# Minibinder designs against an isochorismatase-like domain-containing protein

Target sequence: MRQILLVVDVQGCFSPPPWLIEGINALSTRMPCAALIELHDESQTPFSSQLGWCPPRTDRCLVNAKQIFIKHGYAPSPAALDYLKQSQADRILVCGIQTDTCVLAAGFALFDAGLHPTLITDLTVGSSLDRSGELGIKLWKHHFGRTIHSRDVLAELI

Starting binder sequence: NKEKERKEKVEELEKKMEKLEKEFEKKYGEGDGEESEEKREIFELFARVFNFQVRRFKESGDREDYESVIIFLEFAAAFL

This is the structural model for those sequences.
Amino acid sequence: MRQILLVVDVQGCFSPPPWLIEGINALSTRMPCAALIELHDESQTPFSSQLGWCPPRTDRCLVNAKQIFIKHGYAPSPAALDYLKQSQADRILVCGIQTDTCVLAAGFALFDAGLHPTLITDLTVGSSLDRSGELGIKLWKHHFGRTIHSRDVLAELI
Amino acid sequence: NKEKERKEKVEELEKKMEKLEKEFEKKYGEGDGEESEEKREIFELFARVFNFQVRRFKESGDREDYESVIIFLEFAAAFL
Repeated sequence: MRQILLVVDVQGCFSPPPWLIEGINALSTRMPCAALIELHDESQTPFSSQLGWCPPRTDRCLVNAKQIFIKHGYAPSPAALDYLKQSQADRILVCGIQTDTCVLAAGFALFDAGLHPTLITDLTVGSSLDRSGELGIKLWKHHFGRTIHSRDVLAELI
Repeated sequence: NKEKERKEKVEELEKKMEKLEKEFEKKYGEGDGEESEEKREIFELFARVFNFQVRRFKESGDREDYESVIIFLEFAAAFL
């Protein structure tokens, strides 16, 4: 089985908990891994005019990923989707923040692209609406049906 | 109370992992072959996964997170 780990928005400005970074890095050294990093570009996605807030224009990726793709909105960039389509991966494992926002948006984009998005349920953190991620996990199961626990990912690798 | 129970559960989980680490070191710690190196790399990965899952439980206090650490410890023990 060919699979890629897609890490959503695990970057400095979102203050990911250390356990999330540690857990993602335990897997990212064992399989192909791409990271999405959200940076502000008002001309691409007008966060400021719509919300009165925007992400920073620069930031750091906090996980070990060989491929890094910049996005300016909720969904993965076209370049990231093209990379994932060309990889011929049998599924895309998704982790990161936030379960009910950018993670969910990635799920829709990957599903529409036929990439079989699979959420790693213990490697995600929800928005202030539900930090546990349970809300986002419910939505993910409802729309895409595919979830996995990190221990089961690990069992497949060894 | 719940905080004291959580701390006691964390101590229990950490002791279980220490026991597994000692058993692993006894079985594979002196080997110099490729198989022993591979086993050490895999067990180091187990330690990393254990650490993140325990820290996640420390933060949430949720029964599901505690049970996930227990299931992982059982998986790790079976690997030995």

All structures and outcomes here are model predictions, with no experimental testing behind them.

## Design 1: Q53E, R56K, F75Y

In the starting binder, the first baseline, Gln53 hydrogen-bonds to the target's Asp122 and Ser150, Arg56 lies against Trp19, and Phe75 contacts Ala155 and Ile158. The triple mutant scores far below the baseline, with no reliable binding pose. Glu53 may repel Asp122, but the three effects cannot be separated.

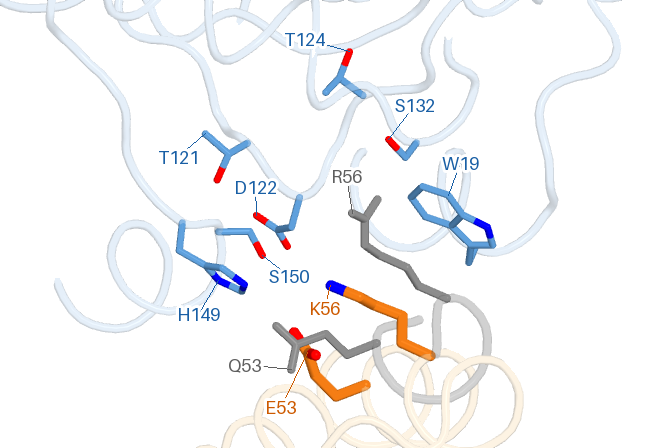
R56K and Q53E near target Trp19, Asp122 and Ser150, with old side chains gray, new ones orange and target residues blue. Throughout, dashed lines are the polar contacts of just the one model drawn; a bond that most other predictions lack is treated as absent in the text.

## Design 2: I71D

Ile71, on the binder's third helix, rests against target Arg151. The mutant scores above the baseline and replaces it. Asp71 forms a salt bridge with Arg151, and the binder's Phe72 and Phe75 now pack against that arginine too. Pairing the charges probably accounts for the gain.

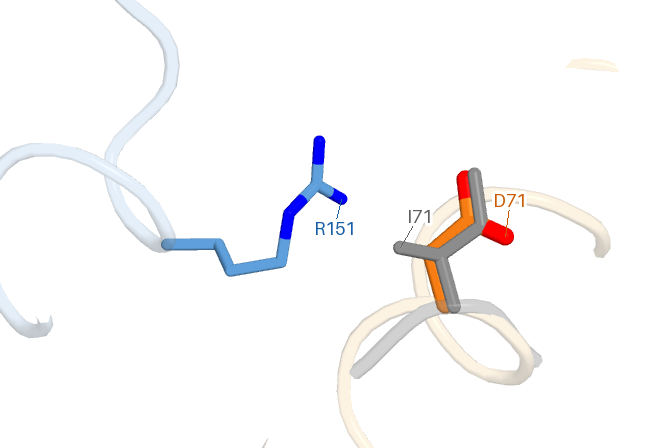
I71D beside target Arg151.

## Design 3: R56Y

Arg56, on the binder's second helix, lies against target Trp19 and hydrogen-bonds to the Asp122 backbone. Tyrosine scores far below the baseline, and the binder cannot be placed with confidence. A rigid, neutral ring is probably a poor substitute for a flexible cation between tryptophan and aspartate.

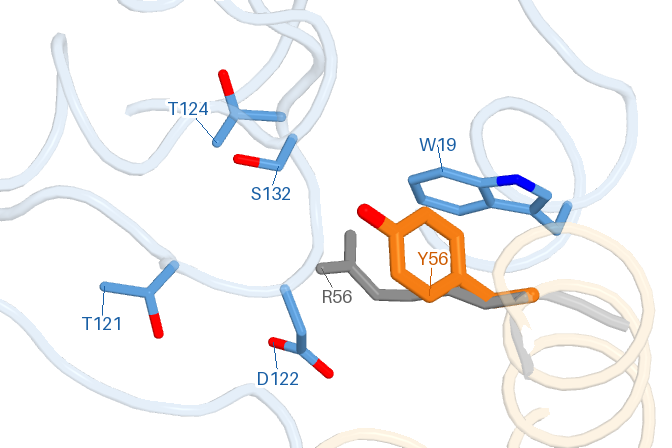
R56Y overlaid on the baseline pose, with target Trp19, Asp122 and Thr124.

## Design 4: F52Y

Binder Phe52 sits among the target's Trp19, Glu22, Gly23, Leu123 and Ser150. Adding a hydroxyl drops the design far below the baseline and leaves no dependable pose. The pocket may lack room for an extra polar group.

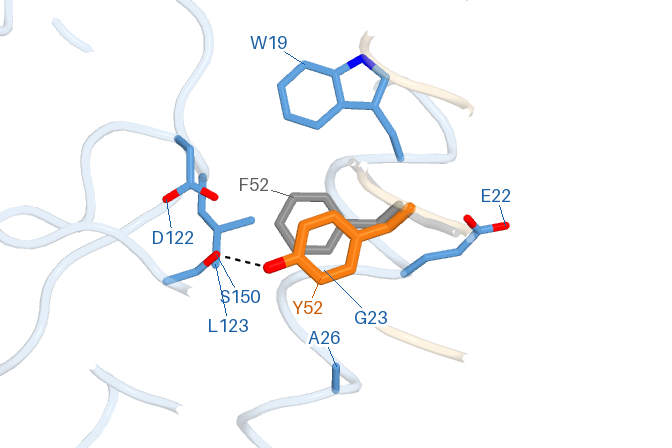
F52Y among target Trp19, Glu22, Gly23, Leu123 and Ser150.

## Design 5: I42D, F52M, E59W

Along the binder's second helix, Ile42 touches target Ile158, Phe52 occupies the pocket beside Trp19, and Glu59 packs against and hydrogen-bonds to Trp19. This combination scores far above the baseline and is carried forward.

Asp42 keeps the Ile158 contact and adds a salt bridge to target Arg30, which also gains a hydrogen bond from the binder's Glu41 backbone. Met52 fits against Trp19, Gly23 and Leu123, while Trp59 spreads across Pro17, Trp19, Val125 and Arg131. Charge pairing, flexible pocket filling and broader aromatic packing could each contribute.

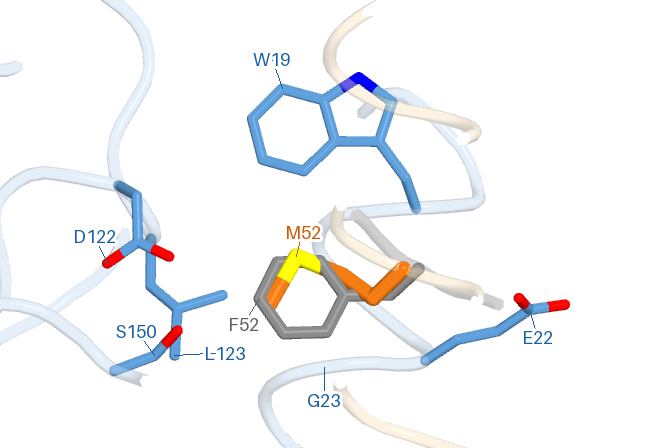
F52M among target Trp19, Gly23 and Leu123.

## Design 6: S68G

Ser68, on the binder's third helix, hydrogen-bonds to target His149. With glycine, the design falls far below the baseline. Gly68 only grazes Arg151, and binder Arg56 loses its bond to the Asp122 backbone. Removing the hydroxyl and loosening the helix are both plausible costs.

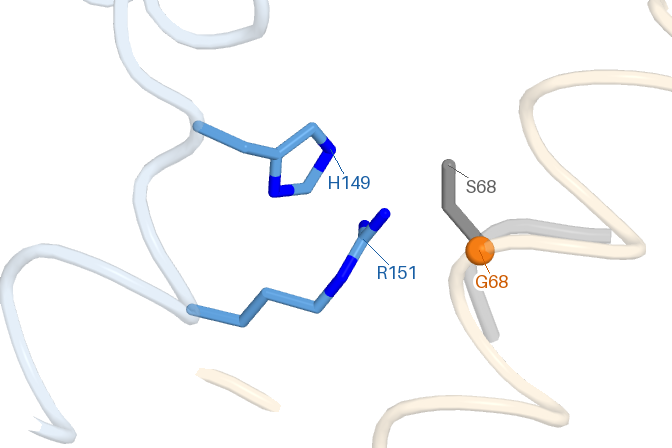
S68G near target His149 and Arg151.

## Design 7: D42F, L45W, R48F

Binder Asp42 pairs with target Arg30, Leu45 nestles among Ala26, Arg30, Leu154 and Leu157, and Arg48 touches Ala26. The aromatic trio scores far below the baseline and yields no convincing complex. It removes a salt bridge and probably crowds the target helices, though no single mutation can be blamed.

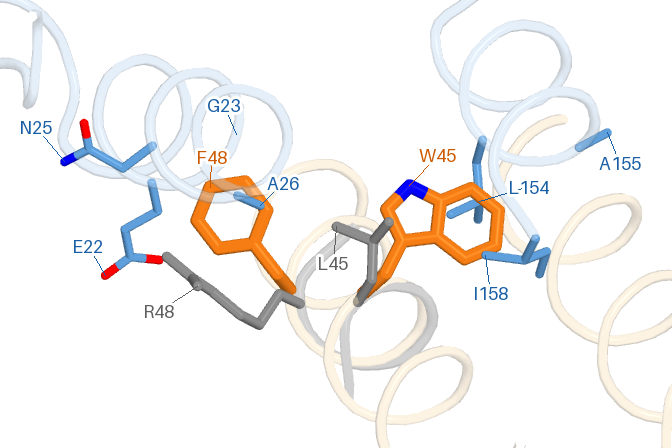
L45W and R48F overlaid on the baseline pose, near target Asn25, Ala26 and Leu154.

## Design 8: G33S, R55G

Gly33 lies in a binder loop with no lasting target contact, while Arg55 touches target Trp19 and forms a salt bridge with Glu22. The pair scores above the baseline and becomes the new one.

Ser33 stays off the target, and Gly55 only brushes Trp19. Binder Arg56 gains a hydrogen bond to the Ser132 backbone and Phe46 regains contact with Ile158, while Gln53 loses its bond to Asp122. The binder may settle differently, but the contacts do not clearly explain a gain that comes despite a lost salt bridge.

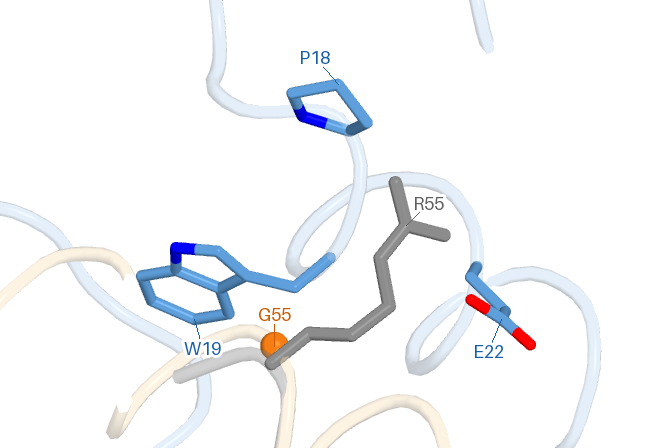
R55G beside target Pro18, Trp19 and Glu22.

## Design 9: F46Y, R56K

Binder Phe46 contacts target Leu154 and Ile158. Arg56 lies against Trp19 and Asp122 and hydrogen-bonds to the backbone of Thr124 and Ser132. The result is about level with the baseline, which stays.

Tyr46 keeps only Leu154. Lys56 retains the packing without the backbone bonds, suggesting that a long, positive side chain matters more than those bonds. This also makes lysine a less likely culprit in design 1, although the background differs.

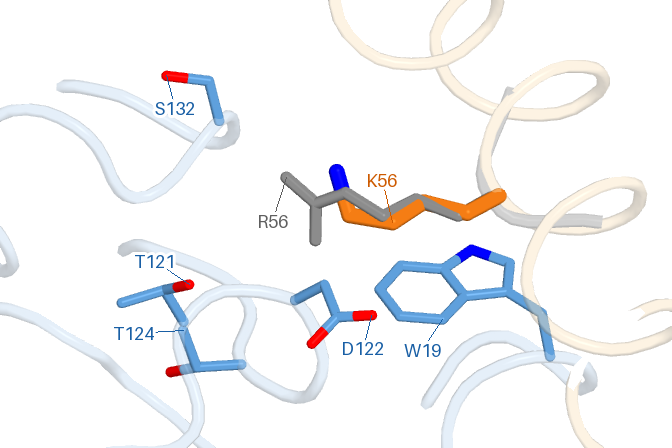
R56K near target Trp19, Asp122, Thr124 and Ser132.

## Design 10: R56N

Asparagine replaces binder Arg56, which reaches past target Trp19 and Asp122 to the Thr124 and Ser132 backbone. The score lands far below the baseline, with no trustworthy pose. Asparagine can donate hydrogen bonds but probably lacks the necessary reach and charge.

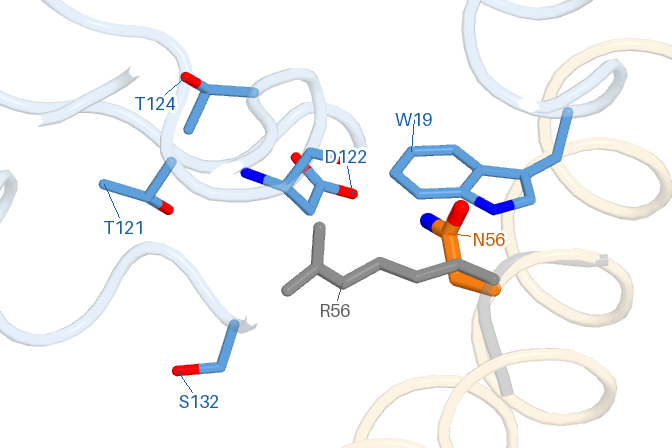
R56N overlaid on the baseline pose, with target Trp19, Asp122, Thr124 and Ser132.

## Design 11: E41Q, W59I

Binder Glu41 hydrogen-bonds to target Arg30 through its backbone, and Trp59 covers Pro17, Trp19, Val125 and Arg131. This design scores far below the baseline, and its placement is uncertain. Glutamine could keep a backbone bond, so losing the broad indole ring is the likelier cause, though neither mutation is tested alone.

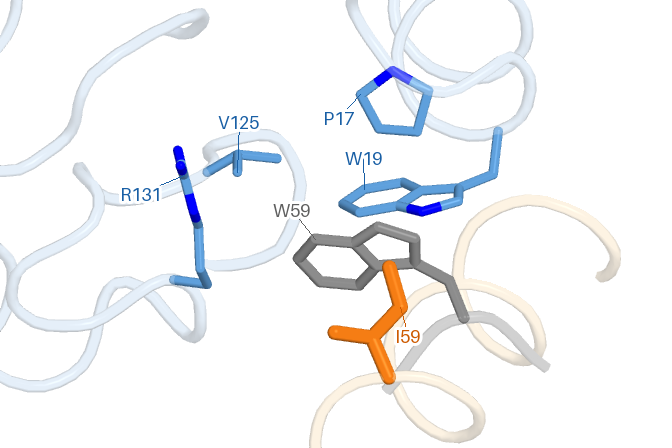
W59I among target Pro17, Trp19, Val125 and Arg131.

## Design 12: N51Q, R56I

Binder Asn51 has no consistent target contact, whereas Arg56 packs against target Trp19 and Asp122 and bonds to nearby backbone. The pair comes in far below the baseline, without a credible pose. Isoleucine is the likelier cause, since the other neutral replacements at position 56 also lose the pose.

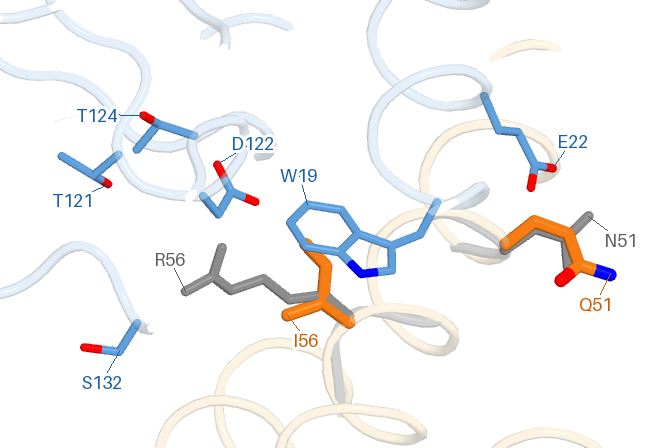
R56I and N51Q overlaid on the baseline pose, near target Trp19, Glu22 and Asp122.

## Design 13: R48K, E64V, F72Y

Binder Arg48 touches target Ala26, Glu64 sits near the like-charged Glu134, and Phe72 lies on Arg151 and Leu154. Together the mutations score below the baseline. Lys48 and Tyr72 keep those contacts, Val64 makes none, and binder Phe75 loses Leu154. Tyrosine may disturb the neighboring packing, outweighing any relief from charge repulsion.

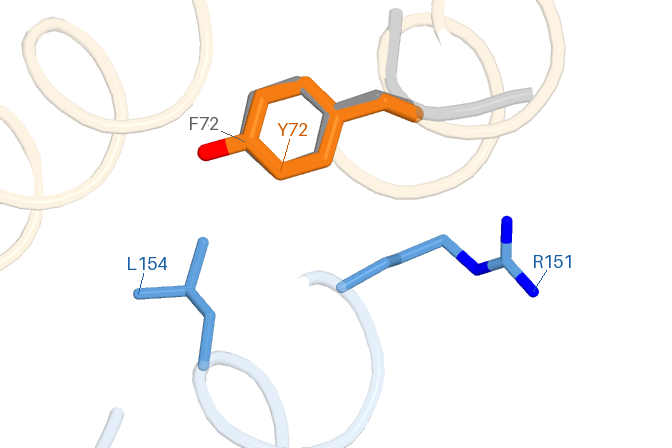
F72Y against target Arg151 and Leu154.

## Design 14: F75M

Phe75, on the binder's third helix, spans target Arg151, Leu154, Ala155 and Ile158. Methionine scores about even with the baseline and is not kept. It holds these contacts except Ile158, so the patch seems to accept a hydrophobic side chain without a ring.

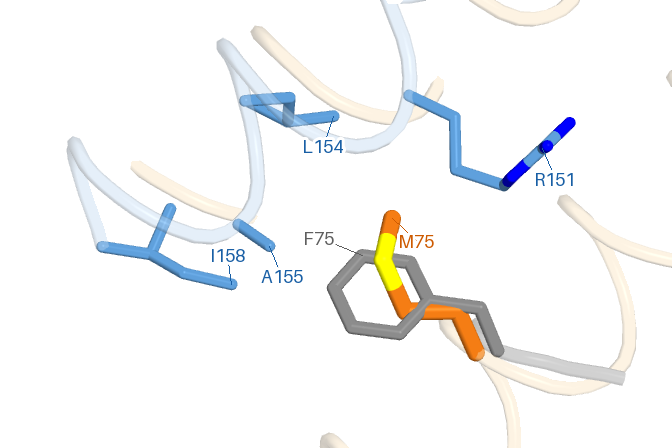
F75M beside target Arg151, Leu154, Ala155 and Ile158.

## Design 15: Q53A, F75M

Binder Gln53 hydrogen-bonds to target Ser150, and Phe75 covers the patch from Arg151 to Ile158. The score is essentially unchanged, and the baseline stands. Ala53 makes no lasting contact, and Met75 keeps Leu154 and Ala155. Because F75M alone is neutral, the Ser150 bond appears dispensable.

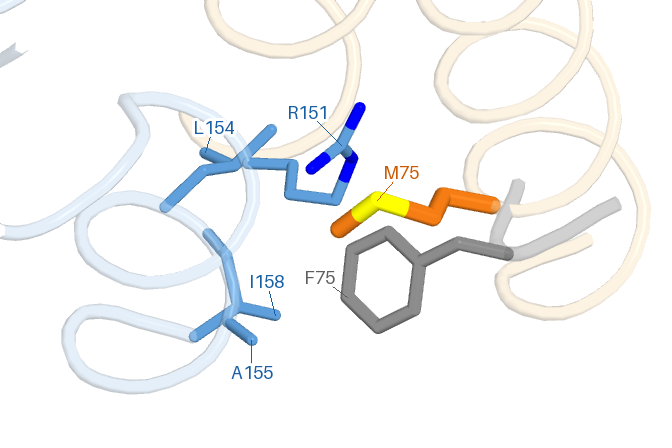
F75M with target Arg151, Leu154, Ala155 and Ile158.

## Design 16: E64F, F79M

Binder Glu64 lies near target Glu134, and Phe79 rests on Ile158. The double mutant scores below the baseline. Neither new side chain holds a target contact, and binder Phe75 loses Arg151 and Leu154. Poorer packing at the end of the third helix may be responsible, though both designs that replace Glu64 decline.

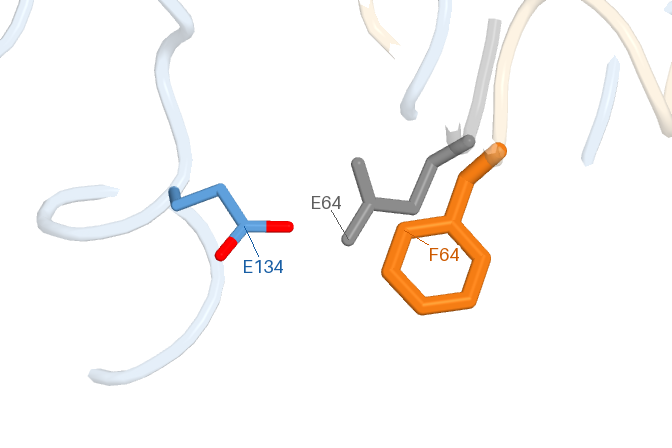
E64F near target Glu134.

## Design 17: R48I, D71F

Binder Arg48 contacts target Ala26, while Asp71 now only skims Arg151. These mutations put the design far below the baseline. Ile48 and Phe71 make only glancing contacts, and the binder loses both the Glu41 backbone bond and the Asp42 salt bridge to Arg30. The new hydrophobic groups seem to add little while unsettling that end of the interface.

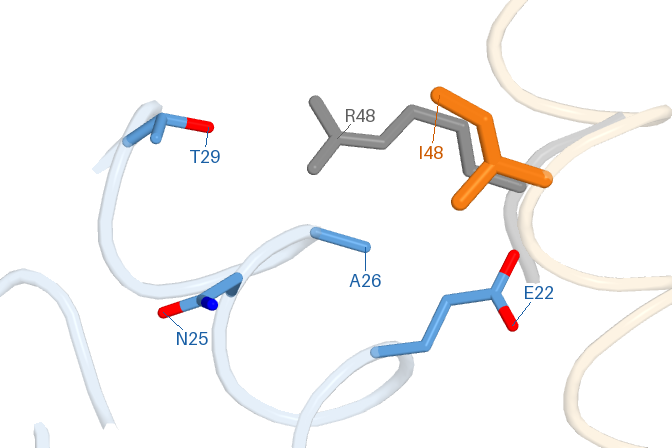
R48I near target Glu22, Asn25, Ala26 and Thr29.

## The final design

Design 8 is the best overall, carrying G33S, I42D, F52M, R55G, E59W and I71D. It scores far above the starting binder and has a confidently predicted interface.

Final sequence: NKEKERKEKVEELEKKMEKLEKEFEKKYGEGDSEESEEKREDFELFARVFNMQVGRFKWSGDREDYESVIDFLEFAAAFL

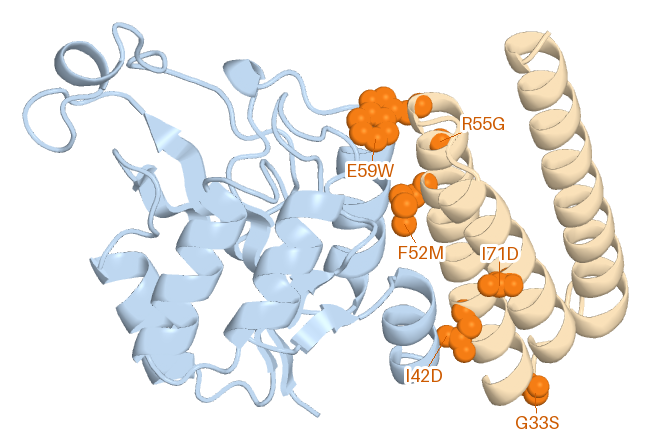
The final complex, with the target pale blue, the binder pale orange and side chains that differ from the start as orange spheres.

## What the target wants from a binder

Around target Trp19, the predictions favor methionine or phenylalanine at binder position 52, arginine or lysine at 56, and tryptophan at 59. Along target Leu154, Ala155 and Ile158, they favor hydrophobic packing from binder Leu45, Phe46, Val49, Phe72, Phe75 and Phe79, with methionine an acceptable substitute at 75.

The preferred polar residues are binder Ser68, facing target His149, and aspartates at 42 and 71, near target Arg30 and Arg151. Support for Asp42 and Trp59 comes only from combined mutations, and Asp71's salt bridge fades in the final model. The contacts made by binder Gln53 and Arg55 appear expendable.

The predictions argue against tyrosine at 52, neutral residues at 56 and glycine at 68. Less directly, they disfavor glutamate at 53, isoleucine at 59 and a cluster of aromatics at 42, 45 and 48.